The binder covers a largely nonpolar surface of a NIPSNAP domain-containing protein from Nevskiaceae, made up of a helical face, the neighboring strands and loops at both ends of the chain. All structures and binding outcomes here are computational estimates, and none has been measured.

Target sequence: MSVFLVDRLIARPGRARELLRAYRERYVPGAQARGLRLERTLLSPPLWLEEQSNTLEFVWAMDGAAGFWAMTLQARPDPAMQGWWREAQELIESRERYLCAAVEELPSC

Starting design, an 80-residue minibinder: SLEEYLEEEESIILSYFKDAGVPESQIEKYMSDFRRRAARLLAAAAAGSGLSPEELRLRAETIVLAIMAVATREDGEALF

Modelled complex:
């Protein structure tokens, strides 16, 4: 079944475009190398704010539990992951990540 | 076999939690939940549930991912 990682980042006021650029340059290539597929990049509200916070949402896809483990076990020992999040703290007000699936692909109870 | 798959995944999950420094009491909670769900699935398979091998594997995958999703929320550890 398809498994999704949603990475939800609230940018500091006026910093969302900068955060998107940094995410694309510093996080995305490594995530793709670990087998994640970027399906959506979303901005809320749907315009860039110069004095207020925007939220960026990145929807990543992977193939089942095997895809989850392949990615997770590669990511944990990677010091570049820690460097990215340390550098990103100046741009990010808060961050949330969660794992989900399409309800249509879930087994019946 | 389904039993072999679930045993292998149990070992992977346990090793991951230990390496990540999850508190022992939380590891016991998660592994107890995993074992309970796995036992339920194995019992259903043994009783002739009518599920295909693919559907049984899908349910087993769902158990693994459910445990990991809950652990992520509760312990706040970034998995990836």
């Amino acid at each position: 079944m398809s498994v999704f990682l949603v990475d939800r980042l609230i940018a500091r006021p006026g910093r969302a475009r900068e955060l998107l650029r940094a995410y694309r340059e510093r996080y995305v290539p490594g995530a793709q190398a670990r087998g994640l597929r970027l399906e959506r990049t979303l901005l809320s509200p749907p315009l860039w704010l110069e004095e207020q916070s925007n939220t960026l949402e990145f929807v990543w896809a992977m193939d089942g539990a095997a895809g989850f483990w392949a990615m997770t076990l590669q990511a944990r020992p990677d010091p570049a992951m820690q460097g990215w999040w340390r550098e990103a703290q100046e741009l990010i007000e808060s961050r949330e990540r969660y794992l989900c699936a399409a309800v249509e692909e879930l087994p019946s109870c | 076999s389904l039993e072999e798959y679930l045993e292998e995944e149990e070992s992977i999950i346990l090793s991951y939690f230990k390496d990540a420094g999850v508190p022992e009491s939380q590891i016991e909670k998660y592994m107890s939940d995993f074992r309970r769900r796995a036992a339920r699935l194995l019992a259903a398979a043994a009783a002739g549930s009518g599920l295909s091998p693919e559907e049984l594997r899908l349910r087993a995958e769902t158990i693994v991912l459910a445990i990991m999703a809950v652990a992520t929320r509760e312990d706040g550890e970034a998995l990836f």

The binder's first helix lies along target Trp69, Thr72 and Arg76, while its third runs from Met1 and Pro107 across Ala65 and Phe68 to Leu99. Swaps are always in the binder, and three-letter names denote target residues unless marked otherwise. Each variant is built on and compared with the baseline, the best design so far.

## Variant 1

The swaps are aspartate 19 to glutamate, at a salt bridge with Arg76, and glutamate 55 to phenylalanine, at a third-helix position without lasting target contact. Together they are predicted to be neutral. Glutamate keeps the bridge and phenylalanine reaches Pro107, but binder Arg59 loses its hydrogen bond to the Ser108 backbone, perhaps offsetting any gain. The baseline stands.

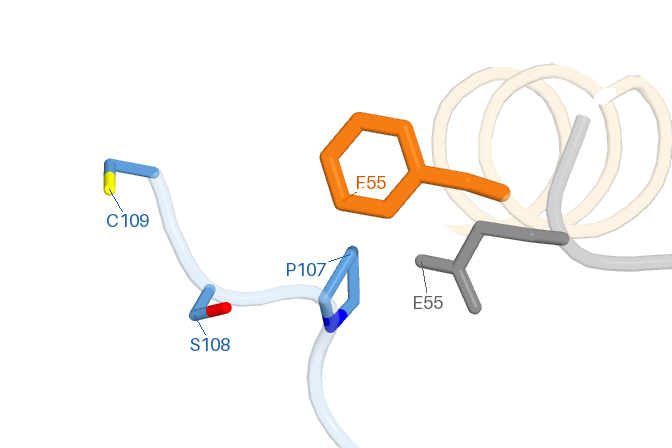
Glutamate 55 to phenylalanine near Pro107, Ser108 and Cys109, with the old side chain gray, the new one orange and target residues blue. In every panel, a dashed line is a polar contact in that particular model; a bond that most other predictions lack is treated as absent in the text.

## Variant 2

Glutamate 9 to tyrosine replaces a hydrogen-bond partner of Trp69, and aspartate 19 to serine removes the Arg76 salt bridge. The pair is predicted to be severely damaging and is dropped. No reliable binding mode emerges, so the cause is uncertain, though the first helix may suffer from losing two polar contacts at once.

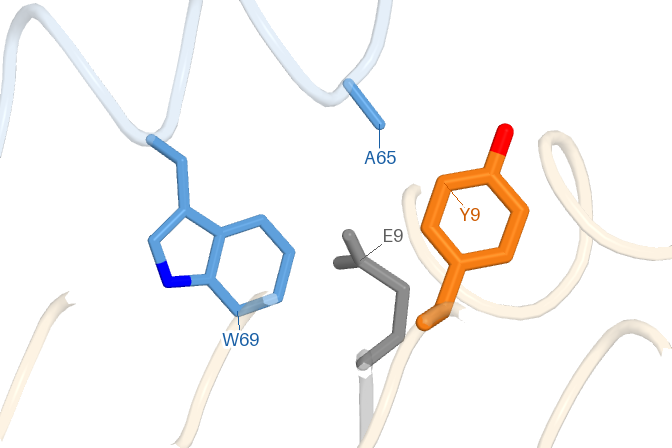
Glutamate 9 to tyrosine beside Ala65 and Trp69.

## Variant 3

Tyrosine 5 to aspartate alters a residue that grazes Ala65, and isoleucine 13 to arginine alters one resting against Trp69. Predicted affinity decreases, and the baseline stays. Aspartate makes no persistent contact, while arginine still meets Trp69 and hydrogen-bonds to Thr72. Binder Thr72 gains contacts with Tyr98 and Leu99, but Trp69 loses its hydrogen bond to binder Glu9 and its contact with binder Tyr16, suggesting a less favorable seating.

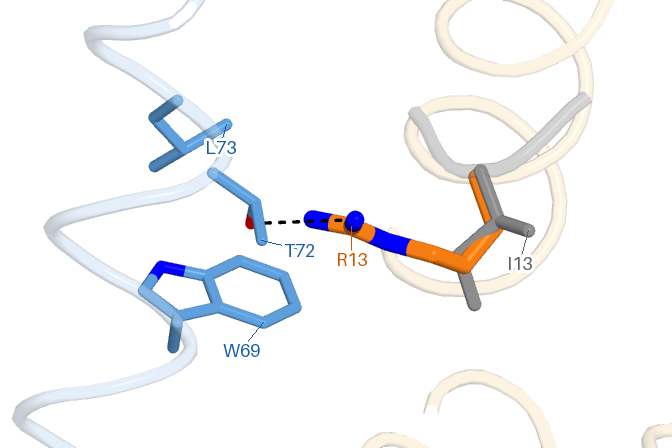
Isoleucine 13 to arginine near Trp69, Thr72 and Leu73, with the old binder laid onto the new pose.

## Variant 4

Tyrosine 16 to glutamine removes a ring touching Trp69, Thr72 and Arg76. It comes with leucine 79 to glutamine, in the terminal loop, where the leucine has no stable target contact. The variant is predicted to bind far more weakly and is set aside. It cannot be placed with confidence; plausibly, a flexible amide cannot cover the surface that the ring does.

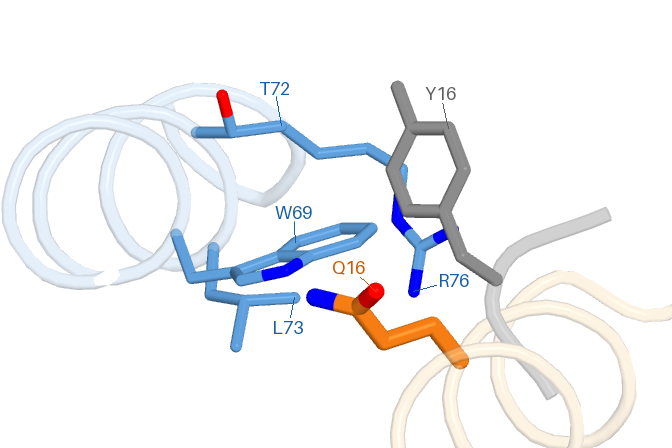
Tyrosine 16 to glutamine near Trp69, Thr72, Leu73 and Arg76, with the variant laid onto the earlier design's pose.

## Variant 5

Isoleucine 12 to asparagine changes a neighbor of Trp69, and leucine 58 to phenylalanine changes one of Met1 and Pro107. The combination is predicted to be deleterious and is not kept. Both residues retain their partners, phenylalanine adds Glu105, and the binder's tail reaches Trp85 and Tyr27. These contacts do not explain the decline, although a short amide may cover tryptophan poorly.

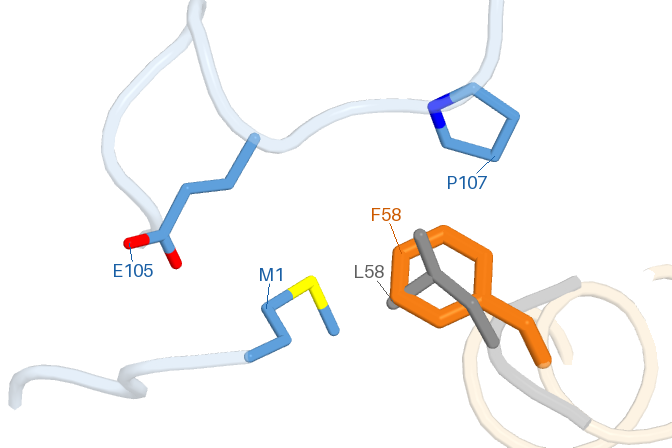
Leucine 58 to phenylalanine beside Met1, Glu105 and Pro107.

## Variant 6

Three swaps come together: alanine 20 to glutamate, at the edge of Arg76; glutamate 55 to tryptophan, at a site without regular contact; and arginine 59 to isoleucine, where arginine touches Pro107 and hydrogen-bonds to the Ser108 backbone. They are predicted to destabilize the complex, leaving the baseline unchanged. Glutamate forms a salt bridge with Arg76, and both nonpolar residues meet Pro107. The Ser108 bond disappears, but it also does so in neutral variant 1, so the cause remains unclear.

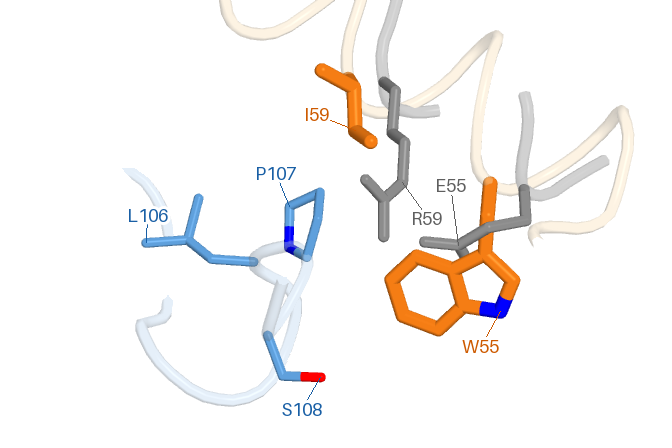
Arginine 59 to isoleucine and glutamate 55 to tryptophan near Leu106, Pro107 and Ser108.

## Variant 7

Aspartate 19 to serine again removes the Arg76 salt bridge, now with leucine 58 to lysine at the contact with Met1 and Pro107. This pairing is predicted to be tolerated, without displacing the baseline. Serine hydrogen-bonds to Arg76, and lysine only brushes Glu105 and Pro107. The salt bridge thus seems dispensable, which casts suspicion on the tyrosine in variant 2.

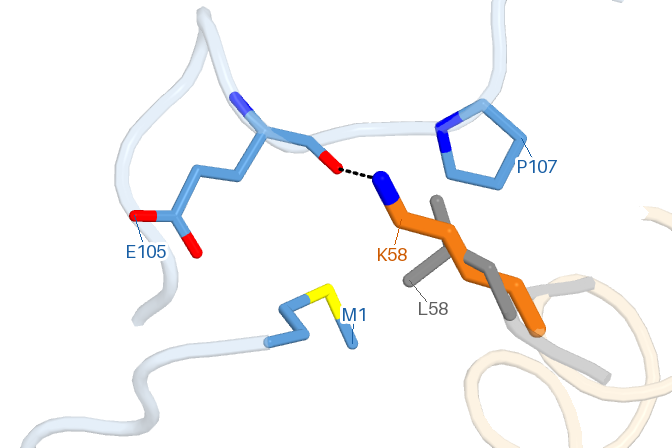
Leucine 58 to lysine beside Met1, Glu105 and Pro107.

## Variant 8

Glutamate 61 to valine replaces a residue that lies against Ala65 and hydrogen-bonds to its backbone. Phenylalanine 80 to tyrosine adds a hydroxyl to the terminal ring touching Met71. Predicted affinity falls, and neither swap is retained. The pose is uncertain, but valine's side chain cannot hydrogen-bond, and the hydroxyl may sit poorly in nonpolar surroundings.

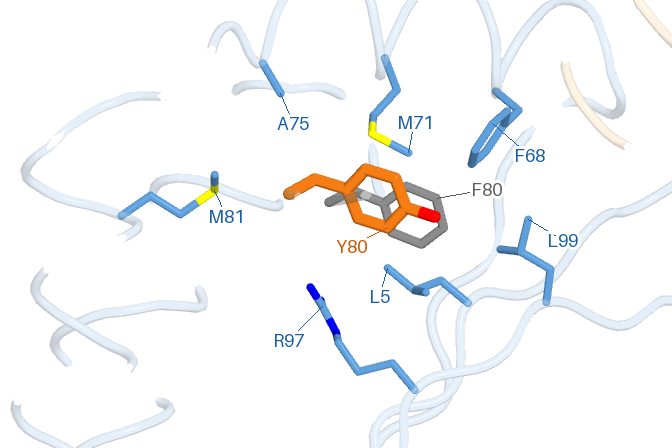
Phenylalanine 80 to tyrosine among Leu5, Phe68, Met71, Ala75, Met81, Arg97 and Leu99.

## Variant 9

Tyrosine 16 to glutamine, at the contact with Trp69, Thr72 and Arg76, is paired with aspartate 19 to glutamate, at the Arg76 salt bridge. The result is predicted to be strongly deleterious, gives no dependable pose and is discarded. Because glutamate 19 appears in a neutral variant and glutamine 16 in two very unfavorable ones, loss of the ring is the likelier cause.

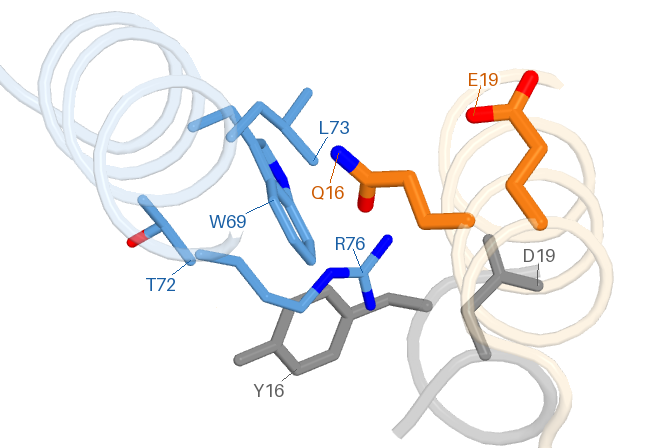
Tyrosine 16 to glutamine and aspartate 19 to glutamate near Trp69, Thr72, Leu73 and Arg76, with the variant laid onto the earlier design's pose.

## Variant 10

Isoleucine 13 to aspartate puts a charge where the binder meets Trp69, and alanine 20 to proline alters a marginal contact with Arg76. These swaps are predicted to destabilize the complex greatly, so the baseline holds. No convincing pose is found. Burying a carboxylate is costly and proline can disrupt a helix, so either could be responsible.

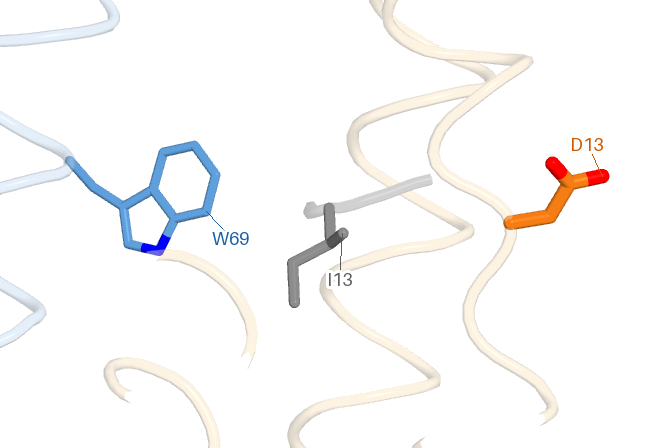
Isoleucine 13 to aspartate beside Trp69, with the variant laid onto the earlier design's pose.

## Variant 11

Tyrosine 5 to methionine changes a light contact with Ala65, while isoleucine 12 to valine shortens a side chain against Trp69. Predicted affinity decreases sharply, and both are dropped. The binder's placement is unresolved. Valine may cover Trp69 less well, or the tyrosine may support the binder's own fold.

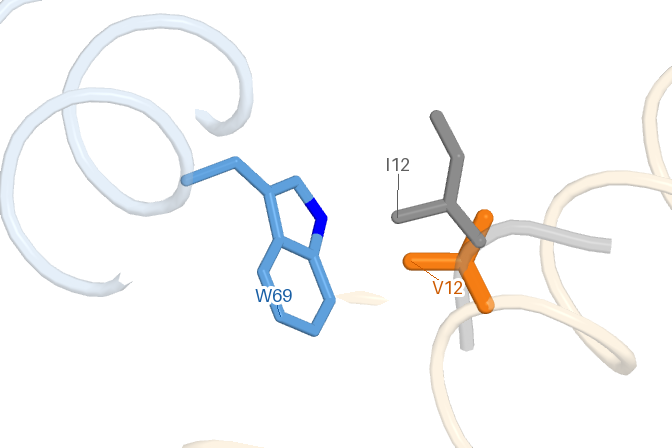
Isoleucine 12 to valine beside Trp69.

## Variant 12

Aspartate 19 to tyrosine exchanges the Arg76 salt-bridge partner for a ring, and threonine 62 to isoleucine changes a third-helix residue touching Pro107. The pair is predicted to be advantageous and becomes the baseline. Tyrosine lies against Arg76, and isoleucine spans Met1 and Pro107, although binder Arg59 loses its Ser108 bond. Aromatic rings pair well with arginine, and isoleucine suits a nonpolar patch, so both may contribute.

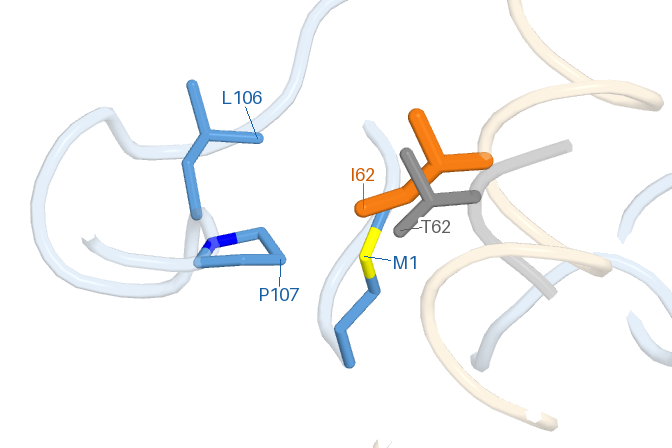
Threonine 62 to isoleucine beside Met1, Leu106 and Pro107.

## Variant 13

Alanine 69 to aspartate and threonine 72 to isoleucine change third-helix residues that touch Leu99 and Arg97, respectively. This variant is predicted to bind more tightly and is adopted as the baseline. Aspartate hydrogen-bonds to the Leu99 backbone, while isoleucine contacts Phe68, Arg97 and Leu99. The gain probably reflects a polar partner for the strand's backbone, better cover for its side chains, or both.

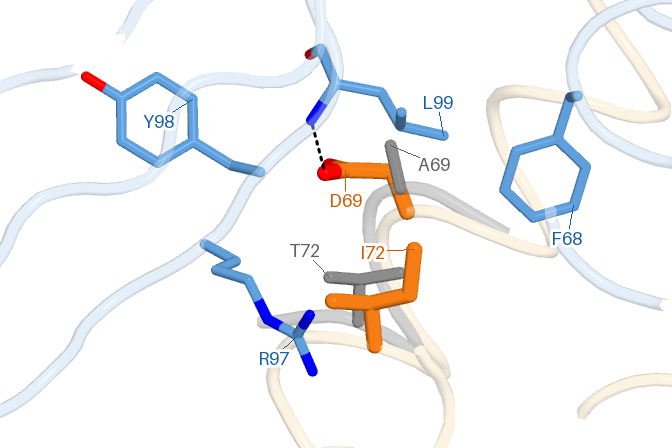
Threonine 72 to isoleucine and alanine 69 to aspartate near Phe68, Arg97, Tyr98 and Leu99.

## Variant 14

Glutamate 9 to isoleucine and aspartate 69 to phenylalanine replace the hydrogen-bond partners of Trp69 and the Leu99 backbone. The change is predicted to be highly damaging and is not carried forward. Isoleucine touches Trp69 and phenylalanine touches Tyr98 and Leu99, but both bonds vanish, as do the contacts of binder Tyr16 with Trp69 and binder Arg73 with Tyr98. Nonpolar bulk apparently cannot compensate, even with a new bond from binder Tyr19 to Gln82.

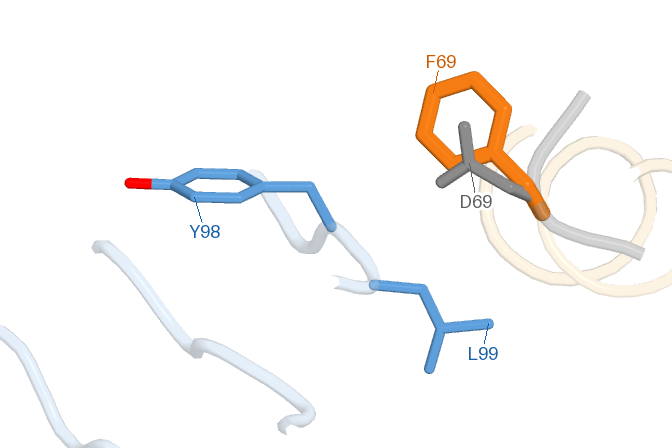
Aspartate 69 to phenylalanine beside Tyr98 and Leu99.

## Variant 15

Glutamate 61 to leucine removes the hydrogen bond to the Ala65 backbone, and leucine 65 to alanine trims a residue nestled among Val3, Ala65 and Phe68. Much weaker binding is predicted, and the baseline remains. No trustworthy pose results, but an unpartnered backbone group and a cavity at the center of the interface are both plausible costs.

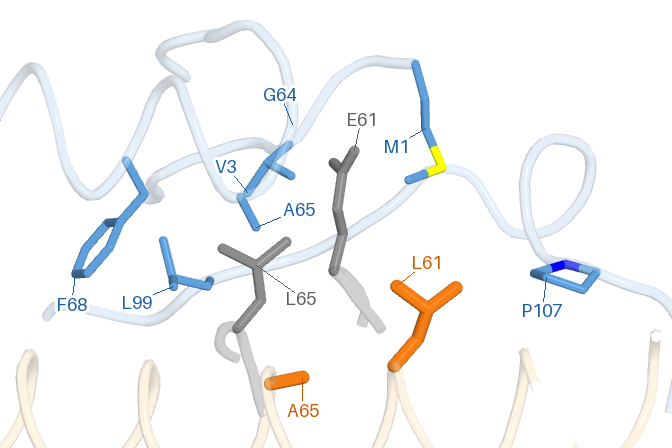
Leucine 65 to alanine and glutamate 61 to leucine near Met1, Val3, Gly64, Ala65, Phe68, Leu99 and Pro107.

## Variant 16

The third helix receives isoleucine 62 to aspartate, against Met1 and Pro107; methionine 68 to valine, against Phe68 and Trp69; and aspartate 69 to leucine, at the Leu99 backbone bond. The trio is predicted to be severely deleterious and is rejected. With no well-defined pose, the cause could be charge on a nonpolar patch, shorter reach toward the aromatic rings or the missing hydrogen-bond acceptor.

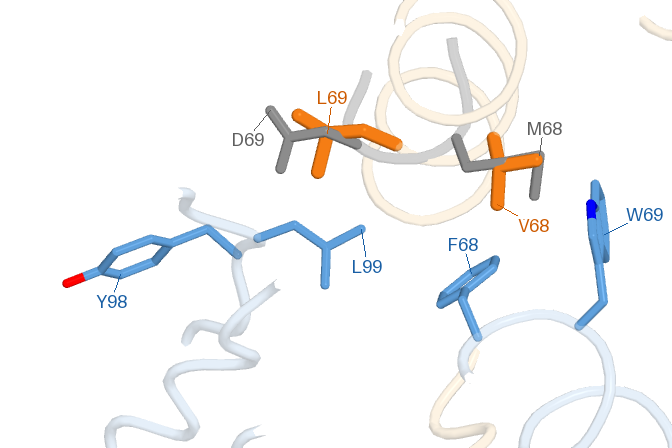
Methionine 68 to valine and aspartate 69 to leucine near Phe68, Trp69, Tyr98 and Leu99.

## Variant 17

Glutamate 9 to glutamine and isoleucine 12 to lysine change residues that respectively hydrogen-bond to and rest on Trp69. Glutamate 77 to leucine changes a loop residue with a backbone hydrogen bond to Arg97. Predicted affinity increases, making this the baseline. Glutamine keeps the Trp69 bond and lysine lies against the ring, while leucine only skims Arg97 and binder Ile72 leaves Phe68. The contacts do not explain the gain, though lysine's long, positively charged side chain may suit tryptophan.

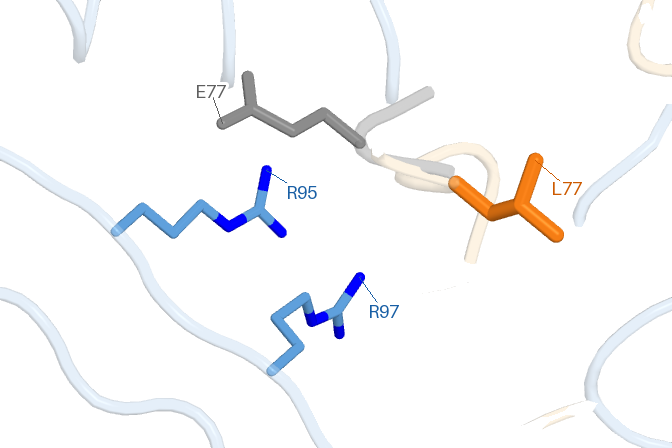
Glutamate 77 to leucine beside Arg95 and Arg97.

## Variant 18

Tyrosine 16 to phenylalanine removes the hydroxyl from the ring touching Trp69 and Thr72. Serine 25 to glutamate alters a second-helix position with no sustained target contact. The swaps are predicted to be neutral and are not adopted. Phenylalanine keeps both contacts and glutamate gains none, suggesting that the ring matters more than its hydroxyl.

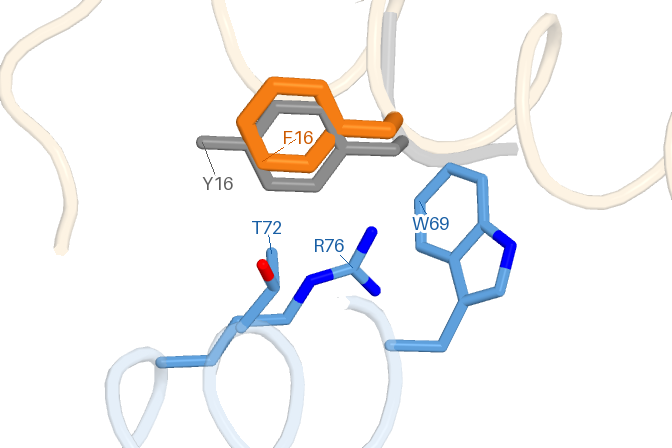
Tyrosine 16 to phenylalanine beside Trp69, Thr72 and Arg76.

## Variant 19

Tyrosine 16 to phenylalanine, against Trp69 and Thr72, now accompanies alanine 47 to serine, at another second-helix site without lasting contact. Predicted affinity is essentially unchanged, and the baseline stays. The ring retains its partners, serine finds none, and binder Ala78 reaches Trp85. Again the hydroxyl appears unnecessary.

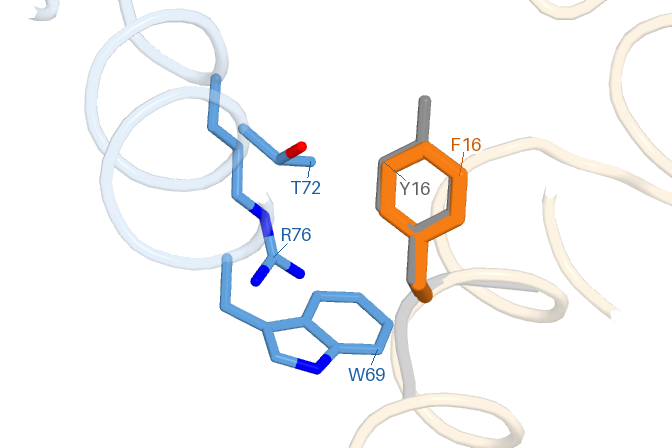
Tyrosine 16 to phenylalanine near Trp69, Thr72 and Arg76.

## Final design

The best design is variant 17, which also carries the swaps of variants 12 and 13. It has a confidently modelled interface and is predicted to bind much more tightly than the starting design.

Final sequence: SLEEYLEEQESKILSYFKYAGVPESQIEKYMSDFRRRAARLLAAAAAGSGLSPEELRLRAEIIVLAIMDVAIREDGLALF

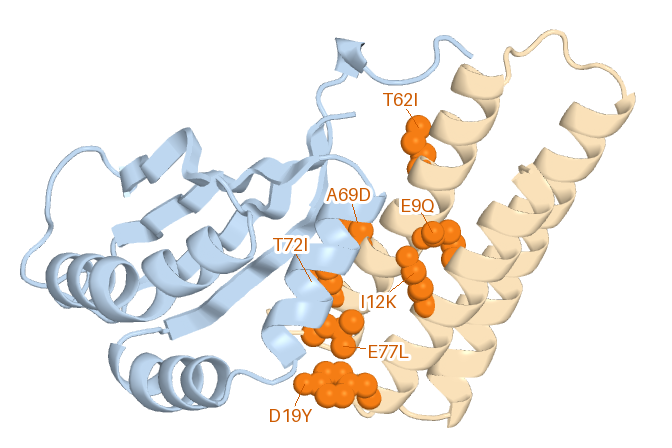
The final complex, with the target pale blue, the binder pale orange and side chains that differ from the start as orange spheres.

## What the predictions favor

Because swaps come in groups, preferences at single positions are inferences. Around Trp69, the predictions favor a hydrogen-bonding glutamine or glutamate at binder position 9, lysine or isoleucine at 12, isoleucine at 13 and an aromatic ring at 16. Arg76 accepts several partners at 19, with tyrosine in the best design.

Along the third helix, they favor nonpolar side chains: isoleucine 62 against Met1 and Pro107, leucine 65 against Val3 and Phe68, methionine 68 against Phe68 and Trp69, and isoleucine 72 against Arg97 and Leu99. Between these, glutamate 61 and aspartate 69 hydrogen-bond to the backbones of Ala65 and Leu99. The terminal phenylalanine 80 sits among Leu5, Met71, Thr72 and Arg97.

The predictions disfavor variants that put nonpolar or aromatic residues at 9, 61 or 69, shorten 12, 65 or 68, charge 13 or 62, or remove the ring at 16. Extra aromatic bulk at 55 or 58, near Pro107, brings added contacts but no predicted benefit in the combinations tried.